# Mutating a nanobody against a Fusobacterium heat-inducible protein

The target is a heat-inducible protein from Fusobacterium, or possibly one domain of it.

Target sequence: MKKIILSITILISLIGCTNLEKKEESLPQTINSVVELINVEYNLVNIFPDQGLTLGFDENGRIFGYSGLNRFFGRAEIINGSIKIVSLSSTRMGGSREDLIREDQYLTLLKSMTKIQKENENLVLSNEKEEQLIFSVK

Starting nanobody, numbered sequentially along the chain: QVQLVESGGGLVQAGGSLRLSCAASGITLSNSFMAWYRQDPGKQRALVARIYTKGSPVYDDSVKGRFTISRDNAKNTVHLQMNSLKPEDTAVYYCNAQPIGSVPVYWGQGTQVTVSS

Co-folded model of the target and the binder:
Amino acid sequence: MKKIILSITILISLIGCTNLEKKEESLPQTINSVVELINVEYNLVNIFPDQGLTLGFDENGRIFGYSGLNRFFGRAEIINGSIKIVSLSSTRMGGSREDLIREDQYLTLLKSMTKIQKENENLVLSNEKEEQLIFSVK
Amino acid sequence: QVQLVESGGGLVQAGGSLRLSCAASGITLSNSFMAWYRQDPGKQRALVARIYTKGSPVYDDSVKGRFTISRDNAKNTVHLQMNSLKPEDTAVYYCNAQPIGSVPVYWGQGTQVTVSS
């Protein structure tokens, strides 16, 4: 009887220690609403790294950011890990052909995204073609 | 061209271990986001683990604490150490690479992992 009780106590202590190990391993998190994303500006890191491309959200369901040439803004609906970009508009600065192509590719990919989740400090958007936009916190 | 070749799958009894390897050519894995996915019959591929160029790896909840993803930049390989295997871990496992600056992602051919009770 006492040996069993002692074993249970040790097991409880080990369970506590294993919970602390969670901080070294992270889990994908389903994003249920835009409110979970506010107060964070995200930098694109996988497609056009170091071009200053961004994505941000406000509490009113608006999205905004920089496309490498223009500022863009719009609206998104986020429900249970699904995202739908309802509208997207931008300023109209001209630029080089390379800048215009990069802007078009980024905004086209962004509008095509249907899934959204967090992976550690990263925000991951994906579509049905398995294309991904991966952002990190500034 | 880009080629990813998985190895290390096979049949193992529950509680056992396997180490999956993914050898890459045509890309540099140190400048890529690397992942392991699994596919069950009739389902879409699901993320098992991803290793970024910086920061801690990400794991699906079902494998956390049992699987470890790692990278060997010198050999241009990525690995999945699979410990404490369970019958529900049975699936085809795929290596996935997303080179930084690239829209396309790349997949290996898959390697079967079968865990018997």

Every structure and outcome here comes from computation, not from an assay.

## Step 1

Problem: Weaker or stronger in prediction: the binder with tyrosine 52 mutated to phenylalanine?

Solution: Far weaker than the reference, meaning the best design so far. Tyr52, in CDR2, hydrogen-bonds to the target's Glu119 and packs against its Asn122 and Ile134. Phenylalanine lacks the hydroxyl, and no reliable pose emerges, suggesting that this arrangement depends on the bond.

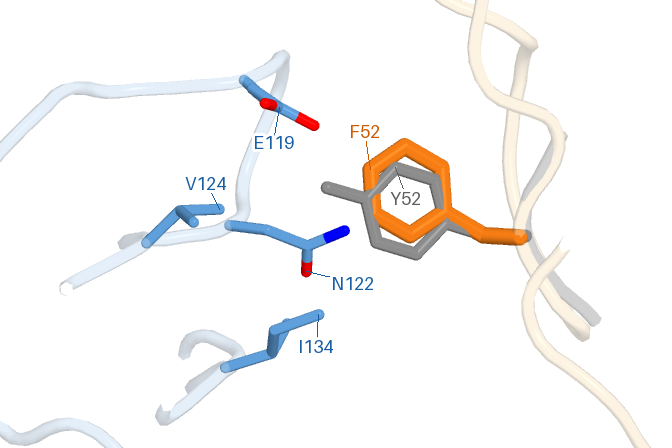
Tyrosine 52 (gray) to phenylalanine (orange), overlaid on the earlier pose near target Glu119, Asn122 and Ile134 (blue). Here and below, any dashes link polar atoms that lie close in one sampled model; some don't hold up in repeat predictions, and the text doesn't count them.

## Step 2

Problem: Should tyrosine 52 to serine be considered a predicted downgrade?

Solution: Yes, a large one. The complex cannot be modelled with confidence. Serine has a hydroxyl, but is probably too short to reach the target's Glu119 or cover its Ile134.

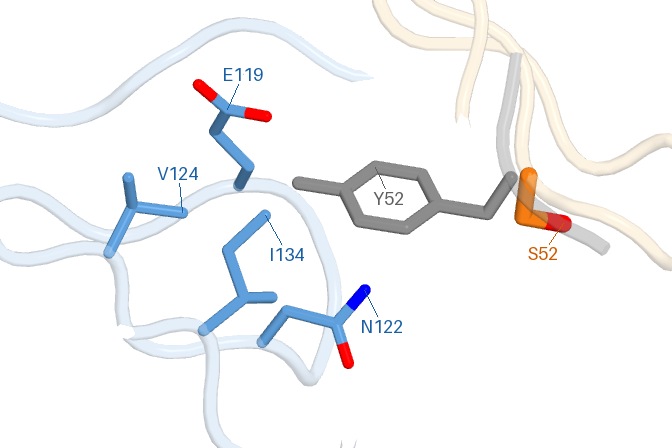
Tyrosine 52 to serine, overlaid on the earlier pose near target Glu119 and Ile134.

## Step 3

Problem: Imagine changing only valine 105 to proline. How would the predicted affinity compare?

Solution: It is higher. Val105, in CDR3, only grazes the target's Glu130, whereas proline packs against it. The ring also restricts the backbone, which may steady the loop beside this target strand. Pro105 joins the reference.

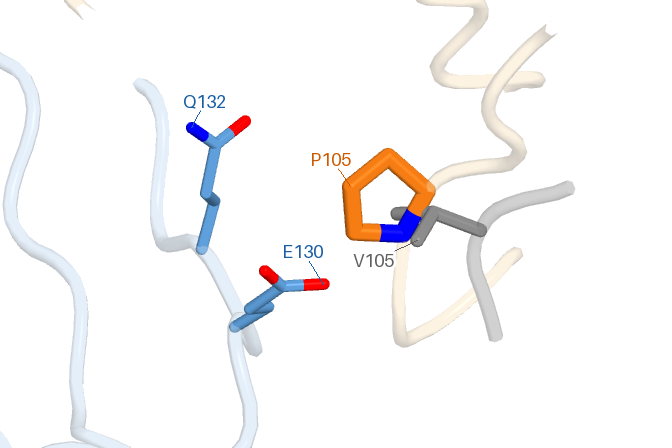
Valine 105 to proline, with target Glu130 and Gln132.

## Step 4

Problem: True or false: with Pro105 present, tyrosine 52 to phenylalanine is predicted to outperform the reference.

Solution: False, it falls far behind. Again no dependable pose is found. The CDR3 improvement apparently cannot cover for losing the hydrogen bond to the target's Glu119.

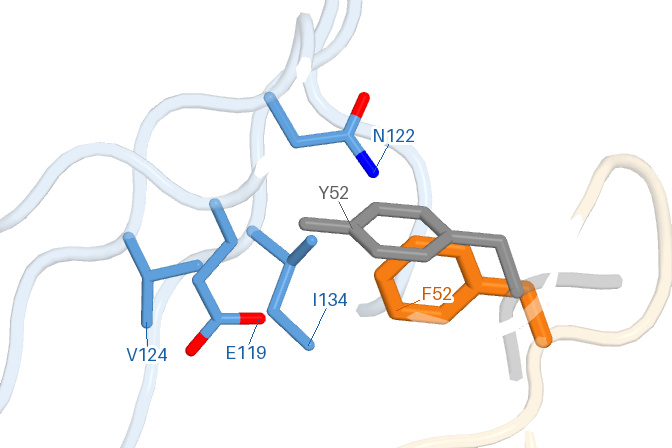
Tyrosine 52 to phenylalanine, with target Glu119, Asn122 and Ile134.

## Step 5

Problem: Is the binder with arginine 50 mutated to serine modelled as weaker or stronger?

Solution: Much weaker. Arg50, in CDR2, lies against the target's Glu119 and forms a salt bridge with it. Serine offers neither the charge nor the reach, which plausibly explains why the binder finds no convincing placement.

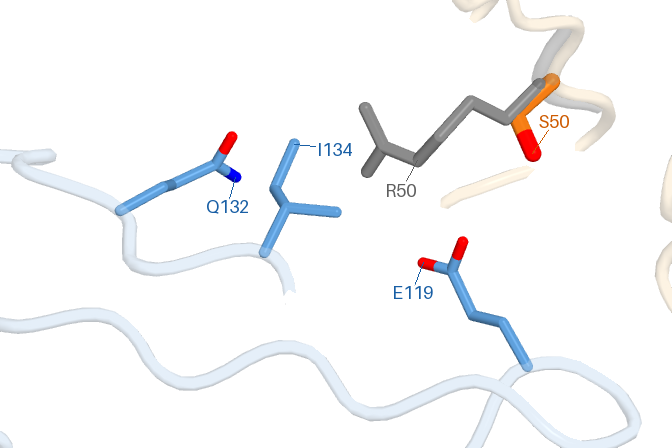
Arginine 50 to serine, overlaid on the earlier pose near target Glu119.

## Step 6

Problem: Is combining leucine 29 to phenylalanine, phenylalanine 33 to isoleucine and tyrosine 52 to phenylalanine a predicted downgrade?

Solution: Yes, a steep one, leaving the pose uncertain. In the reference's CDR1, Leu29 has no steady target contact, while Phe33 rests on the target's Val45, Asn46 and Ile134. Phe52 alone already does this badly, so we cannot judge the other two mutations.

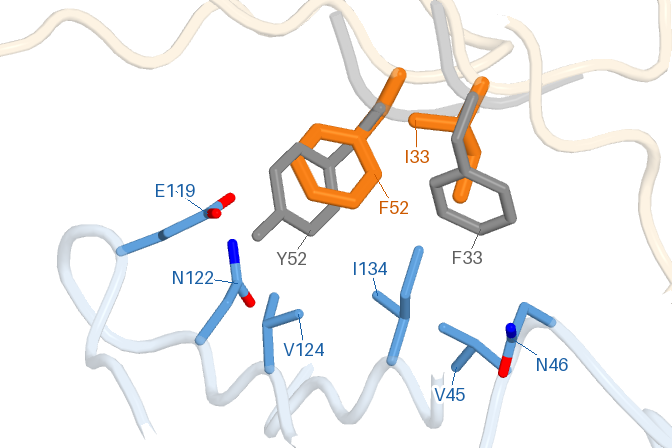
Phenylalanine 33 to isoleucine and tyrosine 52 to phenylalanine, overlaid on the earlier pose near target Val45, Asn46 and Glu119.

## Step 7

Problem: Suppose the only mutation is arginine 50 to proline. What happens to the expected affinity?

Solution: It drops sharply, and no trustworthy pose remains. Like serine, proline cannot form a salt bridge with the target's Glu119, the likely common cause. It may also distort the binder's backbone.

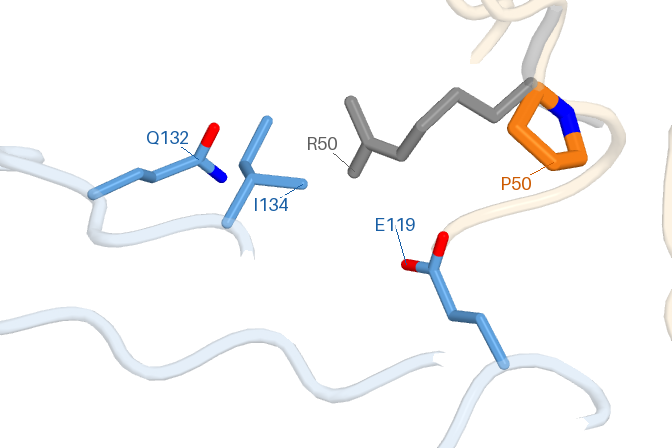
Arginine 50 to proline, overlaid on the earlier pose near target Glu119.

## Step 8

Problem: True or false: tyrosine 52 to arginine would beat the reference in predicted binding.

Solution: False, it does far worse. Arginine could in principle pair with the target's Glu119, yet the model settles on no clear pose. A flexible, charged chain seems a poor substitute for a ring lying against the target's Asn122 and Ile134.

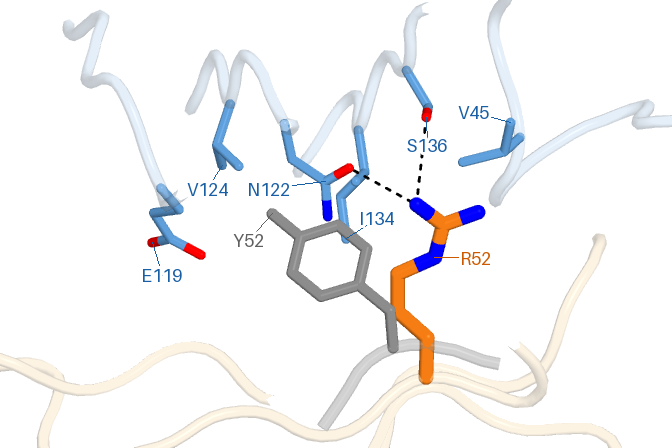
Tyrosine 52 to arginine, with target Glu119, Asn122 and Ile134.

## Step 9

Problem: Weaker or stronger, as computed: the binder with glycine 101 mutated to glutamate?

Solution: Far weaker. Gly101, in CDR3, makes a backbone-to-backbone hydrogen bond with the target's Asn46. Glutamate keeps it and adds packing against the target's Pro49, so the contacts do not explain the loss. Perhaps the loop needs glycine's conformational freedom.

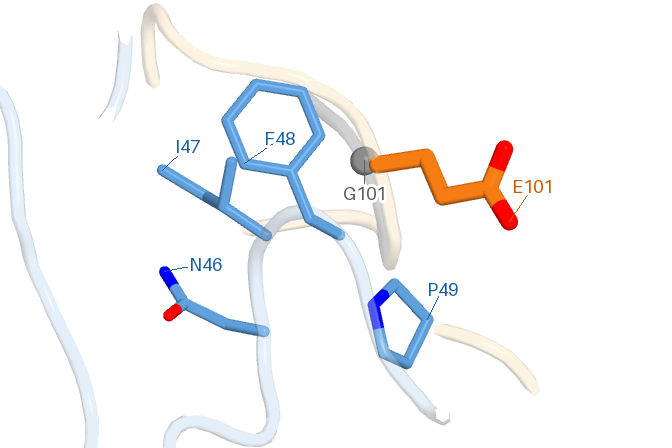
Glycine 101 to glutamate, with target Asn46 and Pro49.

## Step 10

Problem: Should we expect a downgrade from tyrosine 52 to phenylalanine, proline 57 to threonine and glycine 101 to threonine together?

Solution: Yes, a large predicted one, without a credible pose. Pro57, in CDR2, only brushes the target's Asn120, whereas Tyr52 and Gly101 both hydrogen-bond to the target. Those two positions are the likelier culprits, but their effects cannot be separated.

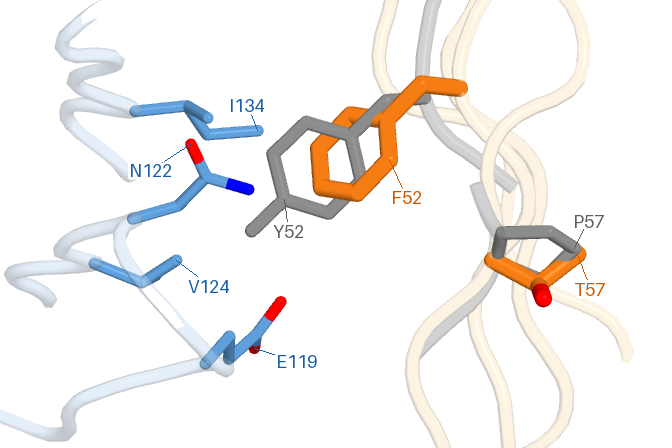
Tyrosine 52 to phenylalanine and proline 57 to threonine, overlaid on the earlier pose near target Glu119 and Asn122.

## Step 11

Problem: Imagine combining phenylalanine 33 to isoleucine, tyrosine 52 to phenylalanine and proline 104 to isoleucine. How would the modelled affinity compare?

Solution: It is higher, and the pose shifts. Ile33 keeps the target's Val45 and Asn46 but leaves its Ile134, and Phe52 only skims its Val45 and Asn122. In CDR3, Ile104 packs against the target's Glu131, which Pro104 hardly reaches.

The binder's framework Tyr37 now packs against and hydrogen-bonds to Glu119, and Arg50 gains a hydrogen bond to Asn122. Lost are the binder's hydrogen bonds from Tyr37 to Gln132 and Gln44 to Lys115, and its salt bridge from Arg45 to Glu130.

Tyr37 appears to take over the role of Tyr52's hydroxyl, which may be why phenylalanine is now tolerated. No single mutation can take the credit, and all three enter the reference.

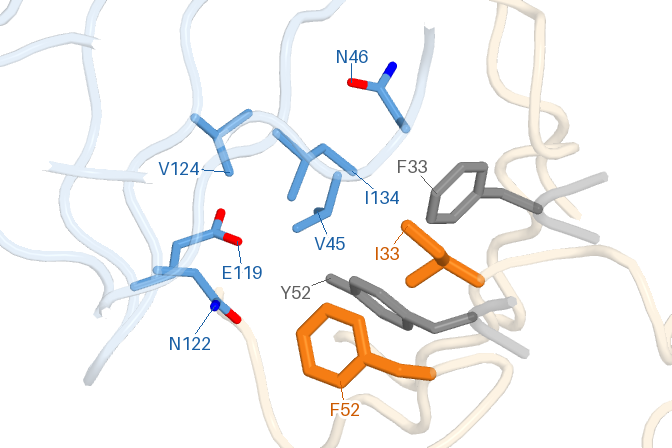
Phenylalanine 33 to isoleucine and tyrosine 52 to phenylalanine, with target Val45, Asn46, Glu119 and Asn122.

## Step 12

Problem: True or false: proline 57 to threonine is predicted to outperform this reference.

Solution: True. Neither residue holds a steady target contact, so the effect is probably indirect, perhaps through a more flexible CDR2 backbone. The binder's Asp61 gains a hydrogen bond to the target's Asn120, while its Val58 stops packing there. Thr57 is carried forward.

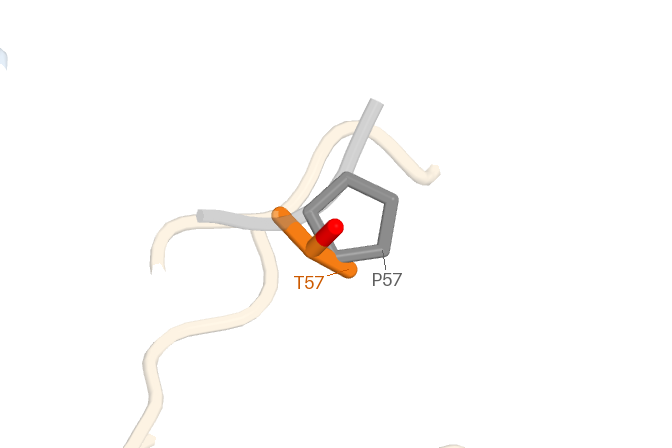
Proline 57 to threonine, with no target residue close enough to draw.

## Step 13

Problem: Weaker or stronger in prediction: phenylalanine 52 to proline, glutamine 98 to leucine and serine 102 to threonine together?

Solution: Neither, so the reference stays. Pro52 gives up Phe52's packing against the target's Asn122. In CDR3, Leu98 keeps contact with the target's Asn46 and Ile134 but cannot hydrogen-bond to its Gln132, while Thr102 preserves the backbone hydrogen bond to Asn46.

The pose shifts, parting the binder's Tyr37 from Glu119 and its Val103 from Leu109. A new salt bridge from binder Lys54 to target Asp50 may offset the losses.

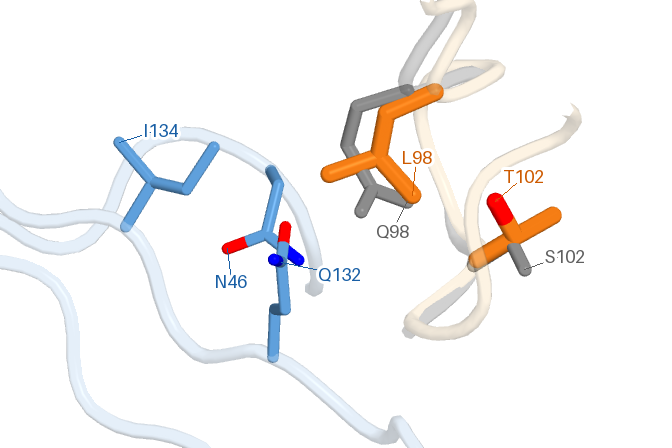
Glutamine 98 to leucine and serine 102 to threonine, with target Asn46, Gln132 and Ile134.

## Step 14

Problem: Should phenylalanine 52 to leucine alone count as a predicted downgrade?

Solution: Yes. Phenylalanine packs against the target's Asn122, while leucine makes only glancing contact with Asn122 and Ser136. The binder's Ile100 gains packing against Asn46, but its Tyr37 loses Glu119 and its Gln98 loses the hydrogen bond to Gln132. The ring may help seat this pose, although step 13 shows that other changes can make up for its absence.

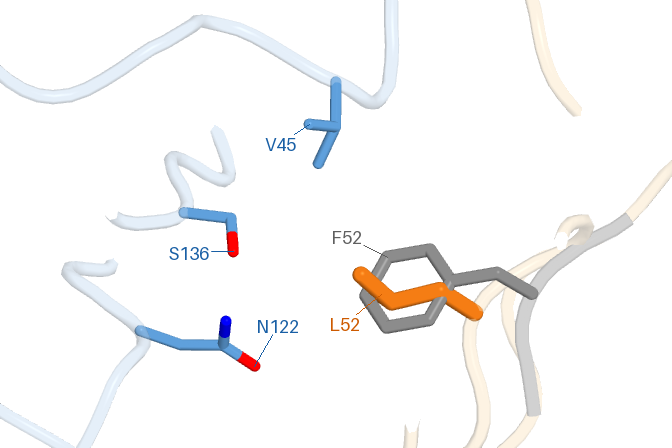
Phenylalanine 52 to leucine, with target Val45, Asn122 and Ser136.

## Step 15

Problem: Imagine arginine 50 to lysine, isoleucine 100 to glutamine and proline 105 to arginine in one binder. How would its expected affinity compare?

Solution: It is far lower, with no reliable pose. Lysine keeps the charge but may not engage the target's Glu119 and Asn122 together, as Arg50 does. Ile100 and Pro105, which rest on the target's Pro49 and Gln132 respectively, both become polar. Any of these changes could be responsible.

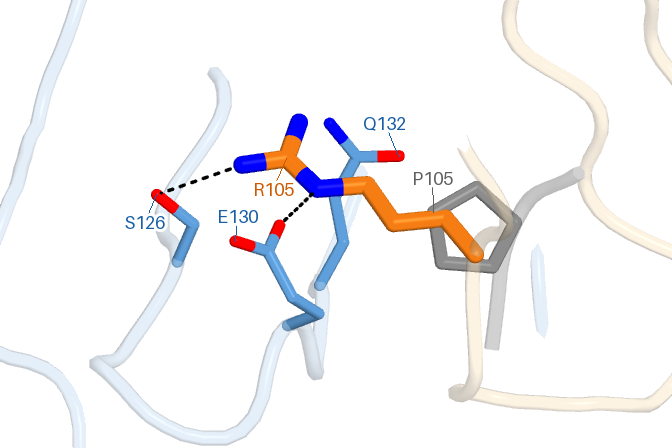
Proline 105 to arginine, with target Ser126, Glu130 and Gln132.

## What the target wants

The best design comes from step 12 and carries Ile33, Phe52, Thr57, Ile104 and Pro105. It is predicted to bind far better than the start, with a confidently modelled interface.

Final sequence: QVQLVESGGGLVQAGGSLRLSCAASGITLSNSIMAWYRQDPGKQRALVARIFTKGSTVYDDSVKGRFTISRDNAKNTVHLQMNSLKPEDTAVYYCNAQPIGSVIPYWGQGTQVTVSS

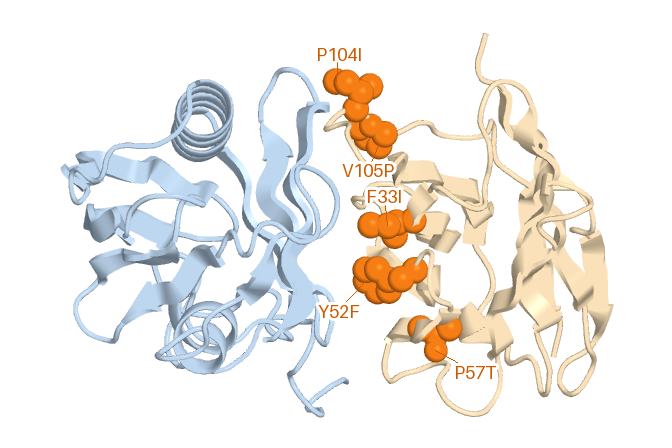
The final complex, with the target pale blue, the binder pale orange and the mutated side chains as orange spheres.

The predictions favor giving the target's Glu119 both a salt bridge, from binder Arg50, and a hydrogen bond, from Tyr52 in the early pose or Tyr37 in the final one. An aromatic ring at binder position 52 suits the target's Asn122, and the binder's Asp61 and Tyr59 backbone hydrogen-bond to the neighboring Asn120.

At the target loop from Val45 to Pro49, the favored design places nonpolar Ile33, Ile100 and Val103, with backbone hydrogen bonds from Gly101 and Ser102 to Asn46. Along the target strand from Glu131 to Ile134, it packs Val103, Ile104 and Pro105, while Gln98 and the Val103 backbone hydrogen-bond to Gln132.

The predictions argue against replacing the binder's Arg50 or Gly101, against lone swaps to serine, arginine or leucine at position 52, and against removing Tyr52's hydroxyl unless other changes compensate.